Interviewer: The target is a reverse transcriptase zinc-binding domain-containing protein from Brassica, possibly just one domain of it.

Target sequence: MCLLCNSTSESRDHLYFDCPFSWGIWSVLASRCDLNPERDWSRVMNQLLGLNHGSPKGHLTILCWQACLYWVWSERNARLHRDVFRSSDALICRIDRQIRDKILSFRETNPTVSSVMMLQWLP

Starting nanobody, numbered sequentially along the chain: QVQLQESGGGLVQAGGSLRLSCAASGRTLIIFEIGWFRQAPGKEREFVAAVMWFFGPTYNADSVKGRFTISRDNAKNTVSLQMNSLKPEDTAVYYCAAQLGIGREESDYNYWGQGTQVTVSS

Predicted starting complex, target first:
Amino acid sequence: MCLLCNSTSESRDHLYFDCPFSWGIWSVLASRCDLNPERDWSRVMNQLLGLNHGSPKGHLTILCWQACLYWVWSERNARLHRDVFRSSDALICRIDRQIRDKILSFRETNPTVSSVMMLQWLP
Amino acid sequence: QVQLQESGGGLVQAGGSLRLSCAASGRTLIIFEIGWFRQAPGKEREFVAAVMWFFGPTYNADSVKGRFTISRDNAKNTVSLQMNSLKPEDTAVYYCAAQLGIGREESDYNYWGQGTQVTVSS
């Protein structure tokens, strides 16, 4: 049983894409990177492999994807082992903070990359 | 699209230390997690340690906690496994492995190195 939506057997495709909880998070993050959000593991992997990873926008998209994977997995494990629950909005806020902090970490070494990523990320 | 190359294996006395290195090349930005498995003769490959490529959490198998430390250097696209207080039961072929998703099973890892032999003599 998926611990995030309580409806279907857990699988990788369900945990991240079929589950409305996880889809809600990925769709928000993907739209902030101007990525048309895919809802299938294979299609998302093809999208990510097709990005220009050297570009600030491509790099930002990869960071958002990795943050999404981590925090969805973290929430599933928190519910399983500690009976602790966070909303999808709370996770989006945590991811937003993590992404902003990562972009700012480039400020001293790559100020142009940092500025371009932040411009893309901010509303 | 990711290639992995291990180095640093060898022969070491029990109680000694050894540092393994794994160089990643190709499209390394897609790596979510990279880590180490090991296989002793006649046994199945087992998870040793892993680190998330960009955001930093590390994970260790219980059998190596407190003795092995995994670290990454994203500037050099390398991951290292510092192995301290080595025991004869740590003798194995050590494999660097990378995955694009989440999991701790051998089948969750998409890319594998050739392996490096670590031998711990008593």
């Amino acid at each position: 049983m998926c611990l995030l939506c309580n409806s279907t057997s857990e699988s990788r495709d369900h945990l991240y894409f079929d589950c409305p909880f996880s889809w809600g998070i990925w769709s928000v993050l993907a739209s902030r990177c101007d990525l048309n959000p895919e809802r299938d593991w294979s299609r998302v992997m093809n999208q990510l492999l097709g990005l220009n990873h050297g570009s600030p926008k491509g790099h930002l998209t990869i960071l958002c994807w990795q943050a999404c994977l981590y925090w969805v997995w973290s929430e599933r494990n928190a519910r399983l082992h500690r009976d602790v629950f966070r909303s999808s909005d709370a996770l989006i806020c945590r991811i937003d903070r993590q992404i902003r902090d990562k972009i700012l970490s480039f400020r001293e070494t790559n100020p142009t990359v940092s500025s371009v990523m932040m411009l893309q990320w901010l509303p | 699209q990711v290639q992995l190359q291990e180095s640093g294996g060898g022969l070491v006395q029990a109680g000694g230390s050894l540092r393994l290195s794994c160089a990643a090349s190709g499209r390394t930005l897609i790596i979510f997690e990279i880590g180490w498995f090991r296989q002793a003769p006649g046994k199945e490959r087992e998870f040793v340690a892993a680190v998330m490529w960009f955001f930093g959490p590390t994970y260790n198998a219980d059998s190596v906690k407190g003795r092995f430390t995994i670290s990454r250097d994203n500037a050099k696209n390398t991951v290292s496994l510092q192995m301290n207080s080595l025991k004869p039961e740590d003798t194995a072929v050590y494999y660097c492995a990378a995955q694009l998703g989440i999991g701790r099973e051998e089948s969750d890892y998409n890319y594998w190195g050739q392996g490096t032999q670590v031998t711990v003599s008593s």

Designer: Every structure here is computed, and every verdict on binding comes from a prediction of the interface rather than a measurement.

Interviewer: The first step is R27I, in the binder's CDR1. What happens?

Designer: The ranking hardly moves, so Arg27 stays. Neither version has a reliable pose, leaving no contacts to interpret.

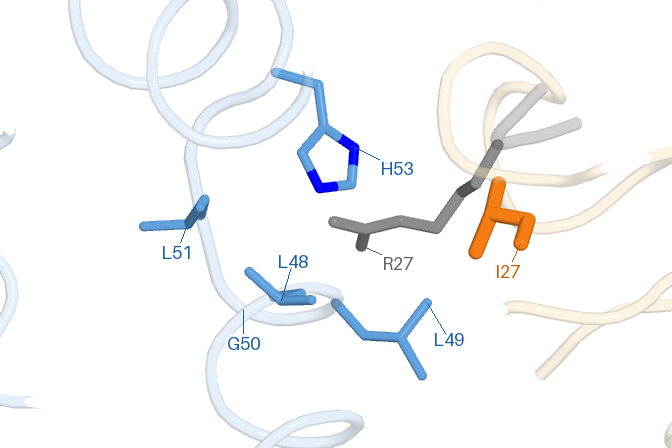
R27I near target Leu49, Leu51 and His53, with the old side chain gray, the new one orange and target residues blue. Dashes in these pictures mark polar contacts in a single prediction; the text counts only contacts that most of the models share.

Interviewer: What about I30R, in the same loop?

Designer: The predicted effect is negative, and Ile30 remains. A hydrophobic side chain becomes long and charged, but the binding mode is too uncertain to say why that hurts.

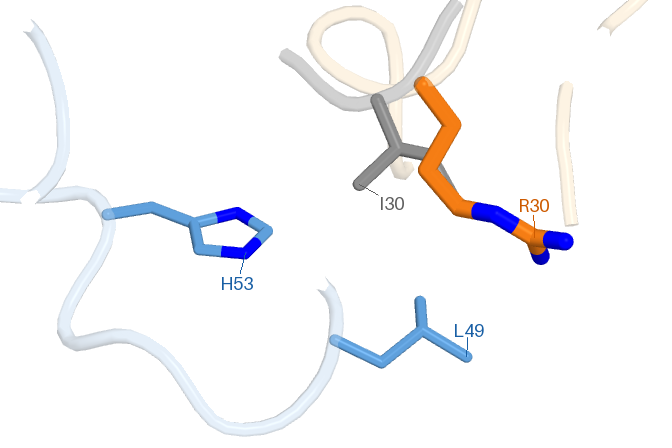
I30R with target Leu49 and His53.

Interviewer: And G101E, in CDR3?

Designer: It ranks worse and is dropped. Glutamate adds charge and restricts the backbone, though without a trustworthy pose I can't blame either.

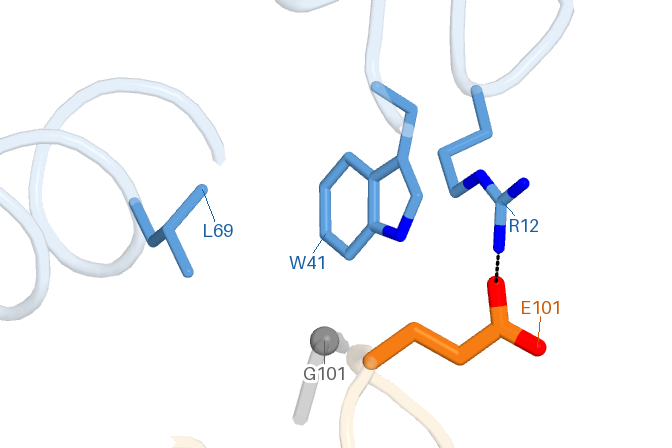
G101E with target Arg12, Trp41 and Leu69.

Interviewer: How does F55Q fare in CDR2?

Designer: It gives a poorer predicted binder, so Phe55 stays. An aromatic ring gives way to a polar amide, with the nanobody's placement still unresolved.

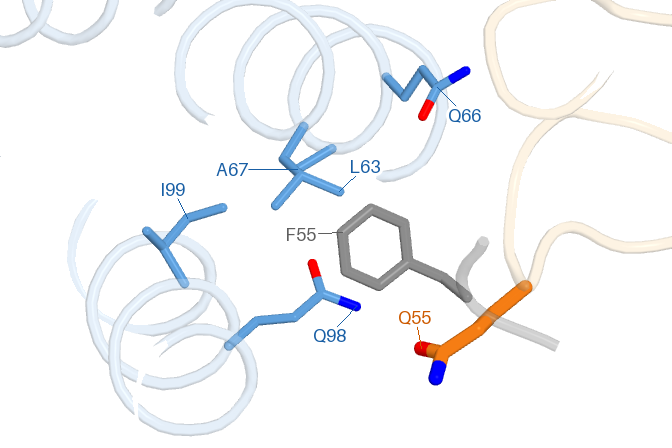
F55Q with target Leu63, Gln66, Ala67, Gln98 and Ile99.

Interviewer: Back in CDR3, what does I102P do?

Designer: It brings a predicted gain and becomes the baseline. There is now a credible pose, with the binder's Pro102 against target Tyr16, Leu69 and Trp73. Proline's compact ring suits aromatic and aliphatic surfaces, and it may also steady the loop.

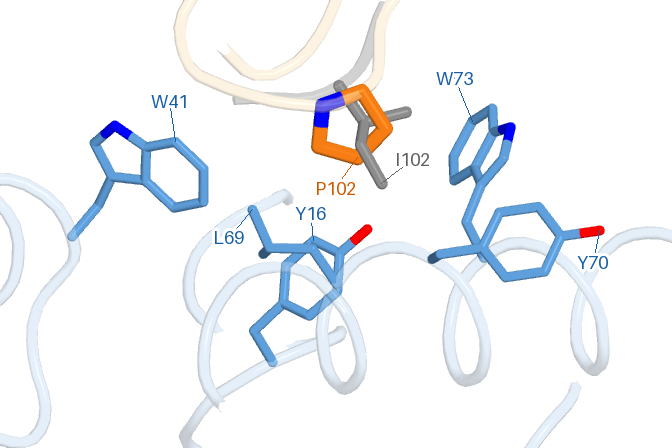
I102P with target Tyr16, Leu69 and Trp73.

Interviewer: Next is I31V, in CDR1.

Designer: The prediction is essentially unchanged, and Ile31 is retained. Both residues hydrogen-bond to target Gln66 through their backbone, which probably explains why trimming the side chain matters so little.

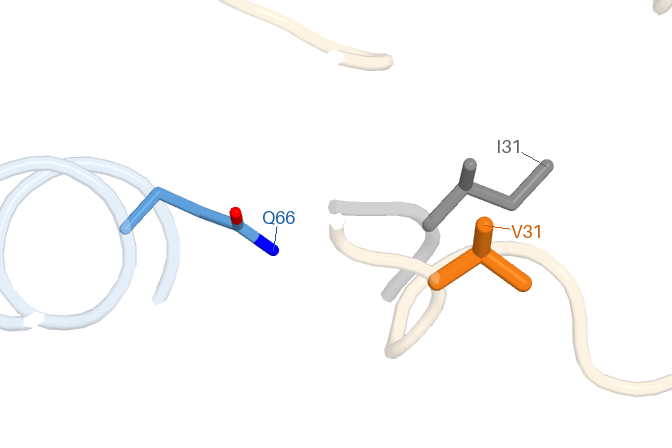
I31V with target Gln66.

Interviewer: What comes of F54N, in CDR2?

Designer: A large predicted gain, and it joins Pro102 in the baseline. The binder's Phe54 rests against target Leu63 and Gln66. Asn54 still touches Leu63, but hydrogen-bonds to Gln66 and makes a backbone hydrogen bond with the target's Lys102. Binder Ile30 also gains a backbone bond to Gln66, while Phe55 leaves target Ala67. A small amide seems to satisfy this polar spot better than a bulky ring.

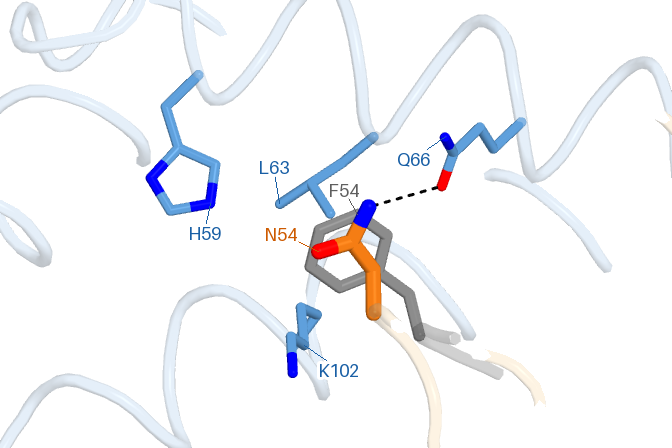
F54N with target His59, Leu63, Gln66 and Lys102.

Interviewer: And N110D, later in CDR3?

Designer: It ranks about level, so Asn110 stays. Neither residue has a lasting contact with the target, so the added charge has no evident partner there.

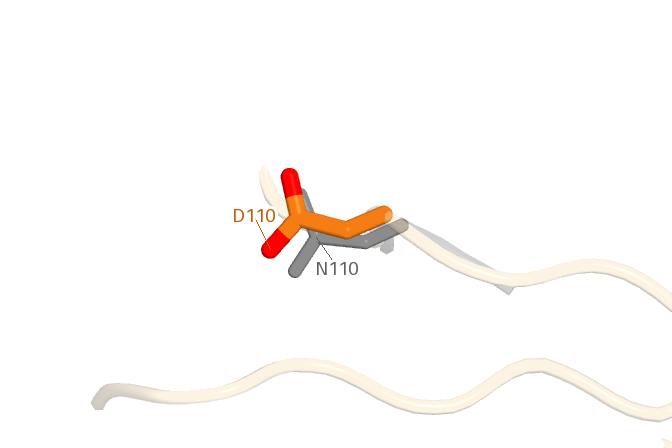
N110D, with no target residue close enough to draw.

Interviewer: What about F32W, in CDR1?

Designer: That is inferior by the score, and Phe32 is kept. Both rings lie against target Gln66, Leu69 and Tyr70, but with tryptophan the binder's Leu29 loses its backbone hydrogen bond to Gln66. The larger ring may nudge the loop out of position without reaching anything new.

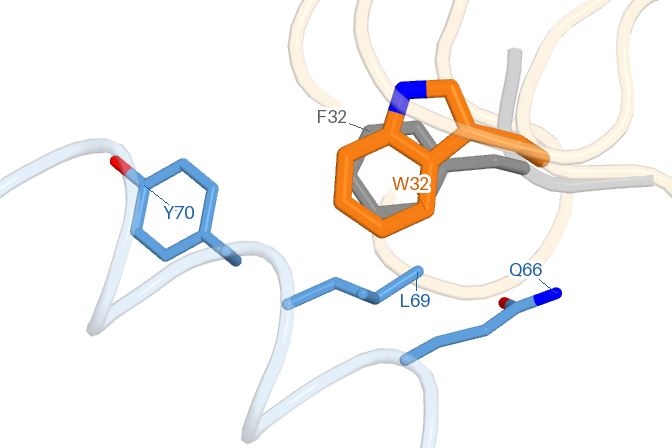
F32W with target Gln66, Leu69 and Tyr70.

Interviewer: Position 54 changes again with N54H. How does it compare?

Designer: It ranks worse, so Asn54 holds. Histidine keeps the contact with target Leu63 and the backbone bond to target Lys102, but only leans on Gln66 where asparagine hydrogen-bonds. Binder Leu29 and Ile31 lose their backbone bonds to Gln66 too, while Phe55 regains target Ala67. Like phenylalanine, histidine may be too bulky for the bonding around that glutamine.

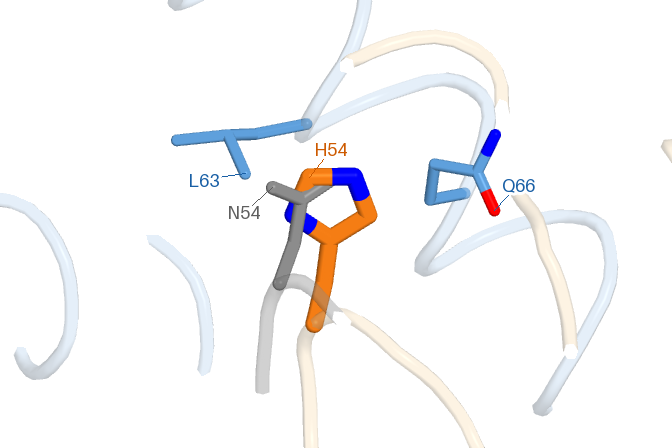
N54H with target Leu63 and Gln66.

Interviewer: What does Q99N do in CDR3?

Designer: The predicted effect is positive, and Asn99 enters the baseline. Neither side chain touches the target consistently, so contacts don't explain it. An effect on loop shape is only a guess.

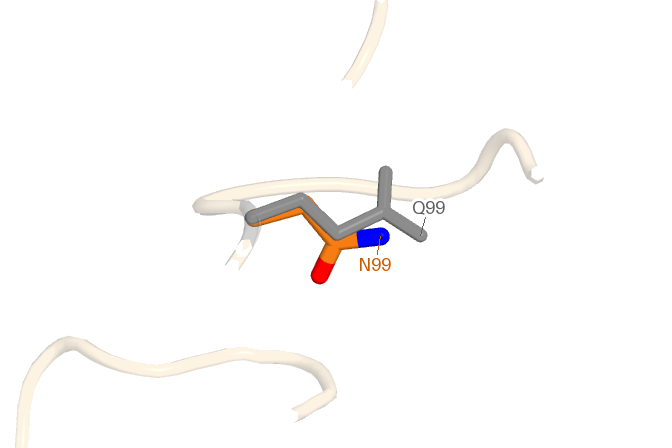
Q99N, with no target residue within drawing range.

Interviewer: And I30P, in CDR1?

Designer: A large predicted loss, so Ile30 stays. Isoleucine touches target Leu49 and bonds to Gln66 through its backbone. Proline loses both, meeting target Met45, Leu48 and Ile62 instead. Binder Arg27 lets go of Leu49, Leu29 trades target His53 for Leu49, and Phe55 picks up Gln66 and Ala67. Proline's constrained backbone, which lacks an amide hydrogen, probably reshapes the loop. Arginine's earlier loss also suggests that isoleucine's hydrophobic side chain matters.

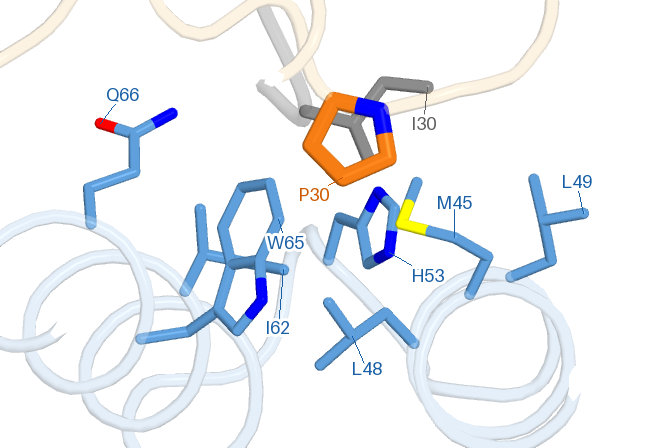
I30P with target Met45, Leu48, Leu49, Ile62 and Gln66.

Interviewer: How about P102F, in CDR3?

Designer: It ranks far worse, and Pro102 is retained. In this baseline proline touches target Leu69 and Trp73, whereas phenylalanine keeps only Trp73. Binder Leu29 loses target Ile62, and Ile30 loses its bond to Gln66. New contacts from binder Phe55 to Gln66 and Ala67, and from Pro57 to target Tyr70, don't compensate. With isoleucine also trailing proline, I infer that compactness or rigidity counts for more here than hydrophobic bulk.

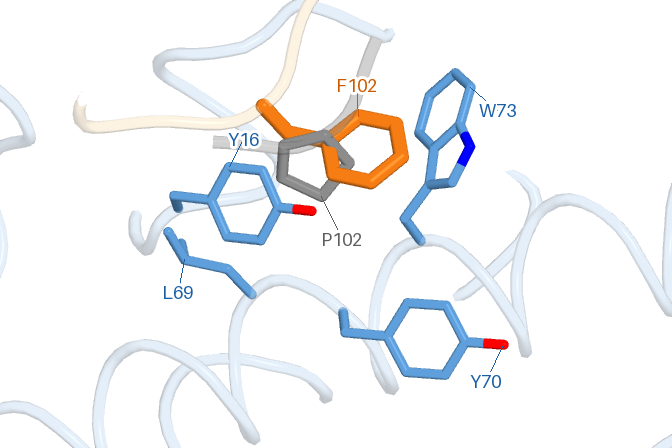
P102F with target Tyr16, Leu69, Tyr70 and Trp73.

Interviewer: What follows from L29F, in CDR1?

Designer: A much poorer predicted binder, so Leu29 remains. Leucine nestles among target His53, His59 and Ile62, with its backbone bonded to Gln66. Phenylalanine keeps His53 and Ile62 and reaches Leu49, but gives up His59 and that bond. Binder Phe55 again picks up Gln66 and Ala67. The broad, flat ring apparently can't sit where branched leucine does.

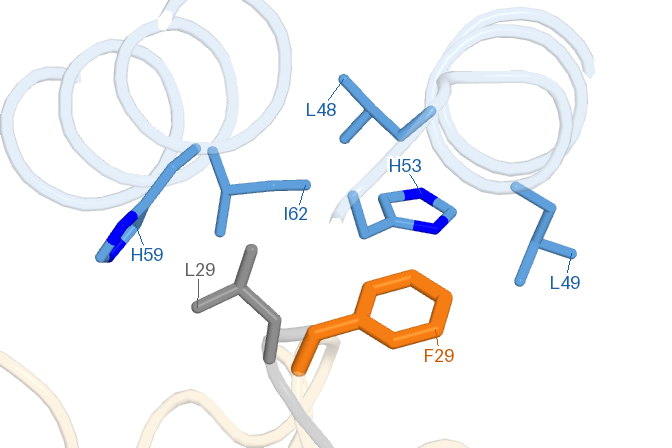
L29F with target Leu49, His53, His59 and Ile62.

Interviewer: G101E comes up again, on the current baseline. What happens now?

Designer: The predicted effect is neutral this time, and Gly101 stays. Glycine only grazes target Trp41 and Leu69. Glutamate lies against Trp41 and Arg12 and forms a salt bridge with that arginine, but binder Leu100 loses target Met45. The changes may cancel out, and glutamate helps in neither background.

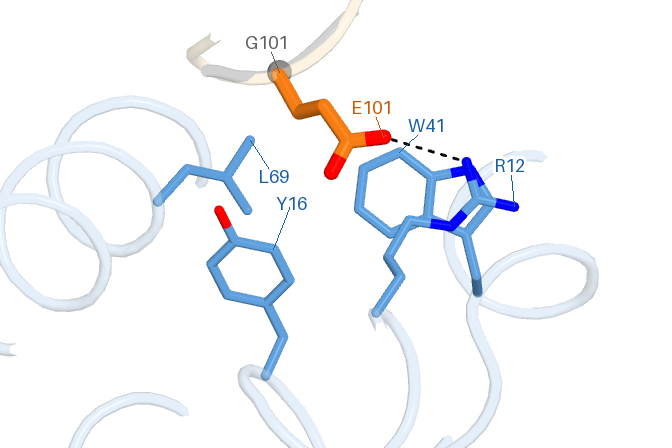
G101E with target Arg12, Tyr16, Trp41 and Leu69.

Interviewer: And F55R, in CDR2?

Designer: It is far inferior by the score, so Phe55 is kept. The ring contacts target Leu63, Gln98, Ile99 and Lys102. Arginine instead lies against target Tyr70 and hydrogen-bonds to Gln98. Binder Asn54 loses Leu63 and its bond to target Lys102, and Arg27 loses packing with target Leu49, although binder Pro102 regains target Tyr16. Glutamine also ranks worse here, so this patch seems to favor a hydrophobic ring over polar side chains.

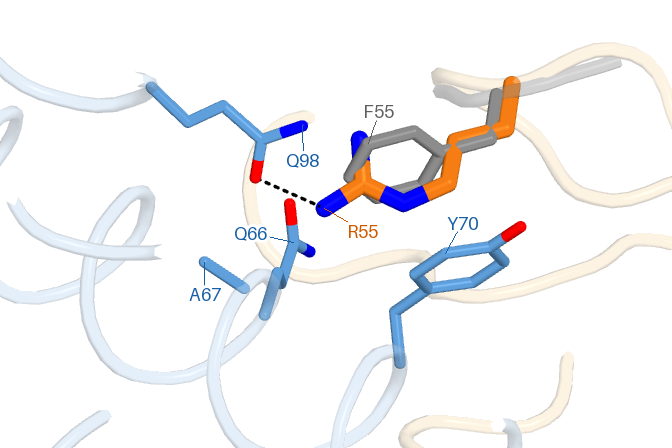
F55R with target Gln66, Ala67, Tyr70 and Gln98, the old binder overlaid on the new pose.

Interviewer: Which design comes out best overall?

Designer: The one carrying I102P, F54N and Q99N. It ranks far better than the start and has a confidently predicted interface.

Final sequence: QVQLQESGGGLVQAGGSLRLSCAASGRTLIIFEIGWFRQAPGKEREFVAAVMWNFGPTYNADSVKGRFTISRDNAKNTVSLQMNSLKPEDTAVYYCAANLGPGREESDYNYWGQGTQVTVSS

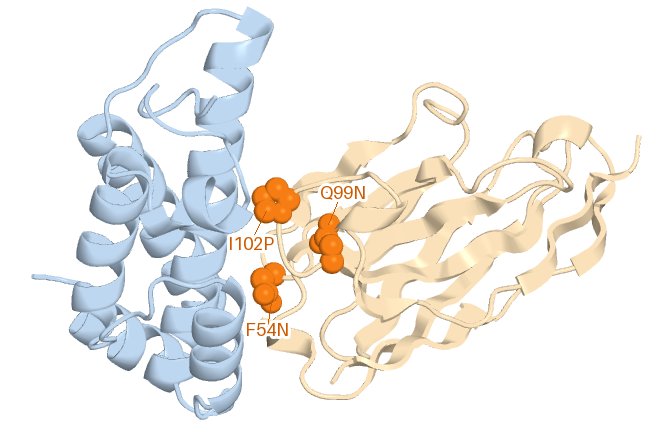
The final complex, with the target pale blue, the binder pale orange and side chains that differ from the start as orange spheres.

Interviewer: So what does this target want from a binder?

Designer: The predictions favor a hydrogen-bond network around the target's helical Gln66, supplied by the backbone of binder residues 29 to 31 and a small amide at 54. Hydrophobic side chains of the right size surround it. The binder's Leu29 meets target His53, His59 and Ile62, Ile30 meets Leu49, and Phe32 meets Leu69 and Tyr70. Its Phe55 covers Leu63 and Ile99, and its compact Pro102 sits against Leu69 and Trp73.

Binder Arg27 hydrogen-bonds to the target's Leu49 backbone and neighboring loop, though its importance is unclear because it is only replaced before a pose emerges. Position 31 tolerates valine, and asparagine is favored at 99 for no visible reason.

The predictions argue against aromatic rings at binder positions 29, 54 and 102, tryptophan at 32, proline or arginine at 30, and polar replacements at 55. New contacts, even a salt bridge, bring no predicted benefit in these steps when they displace existing packing or the bonds to Gln66.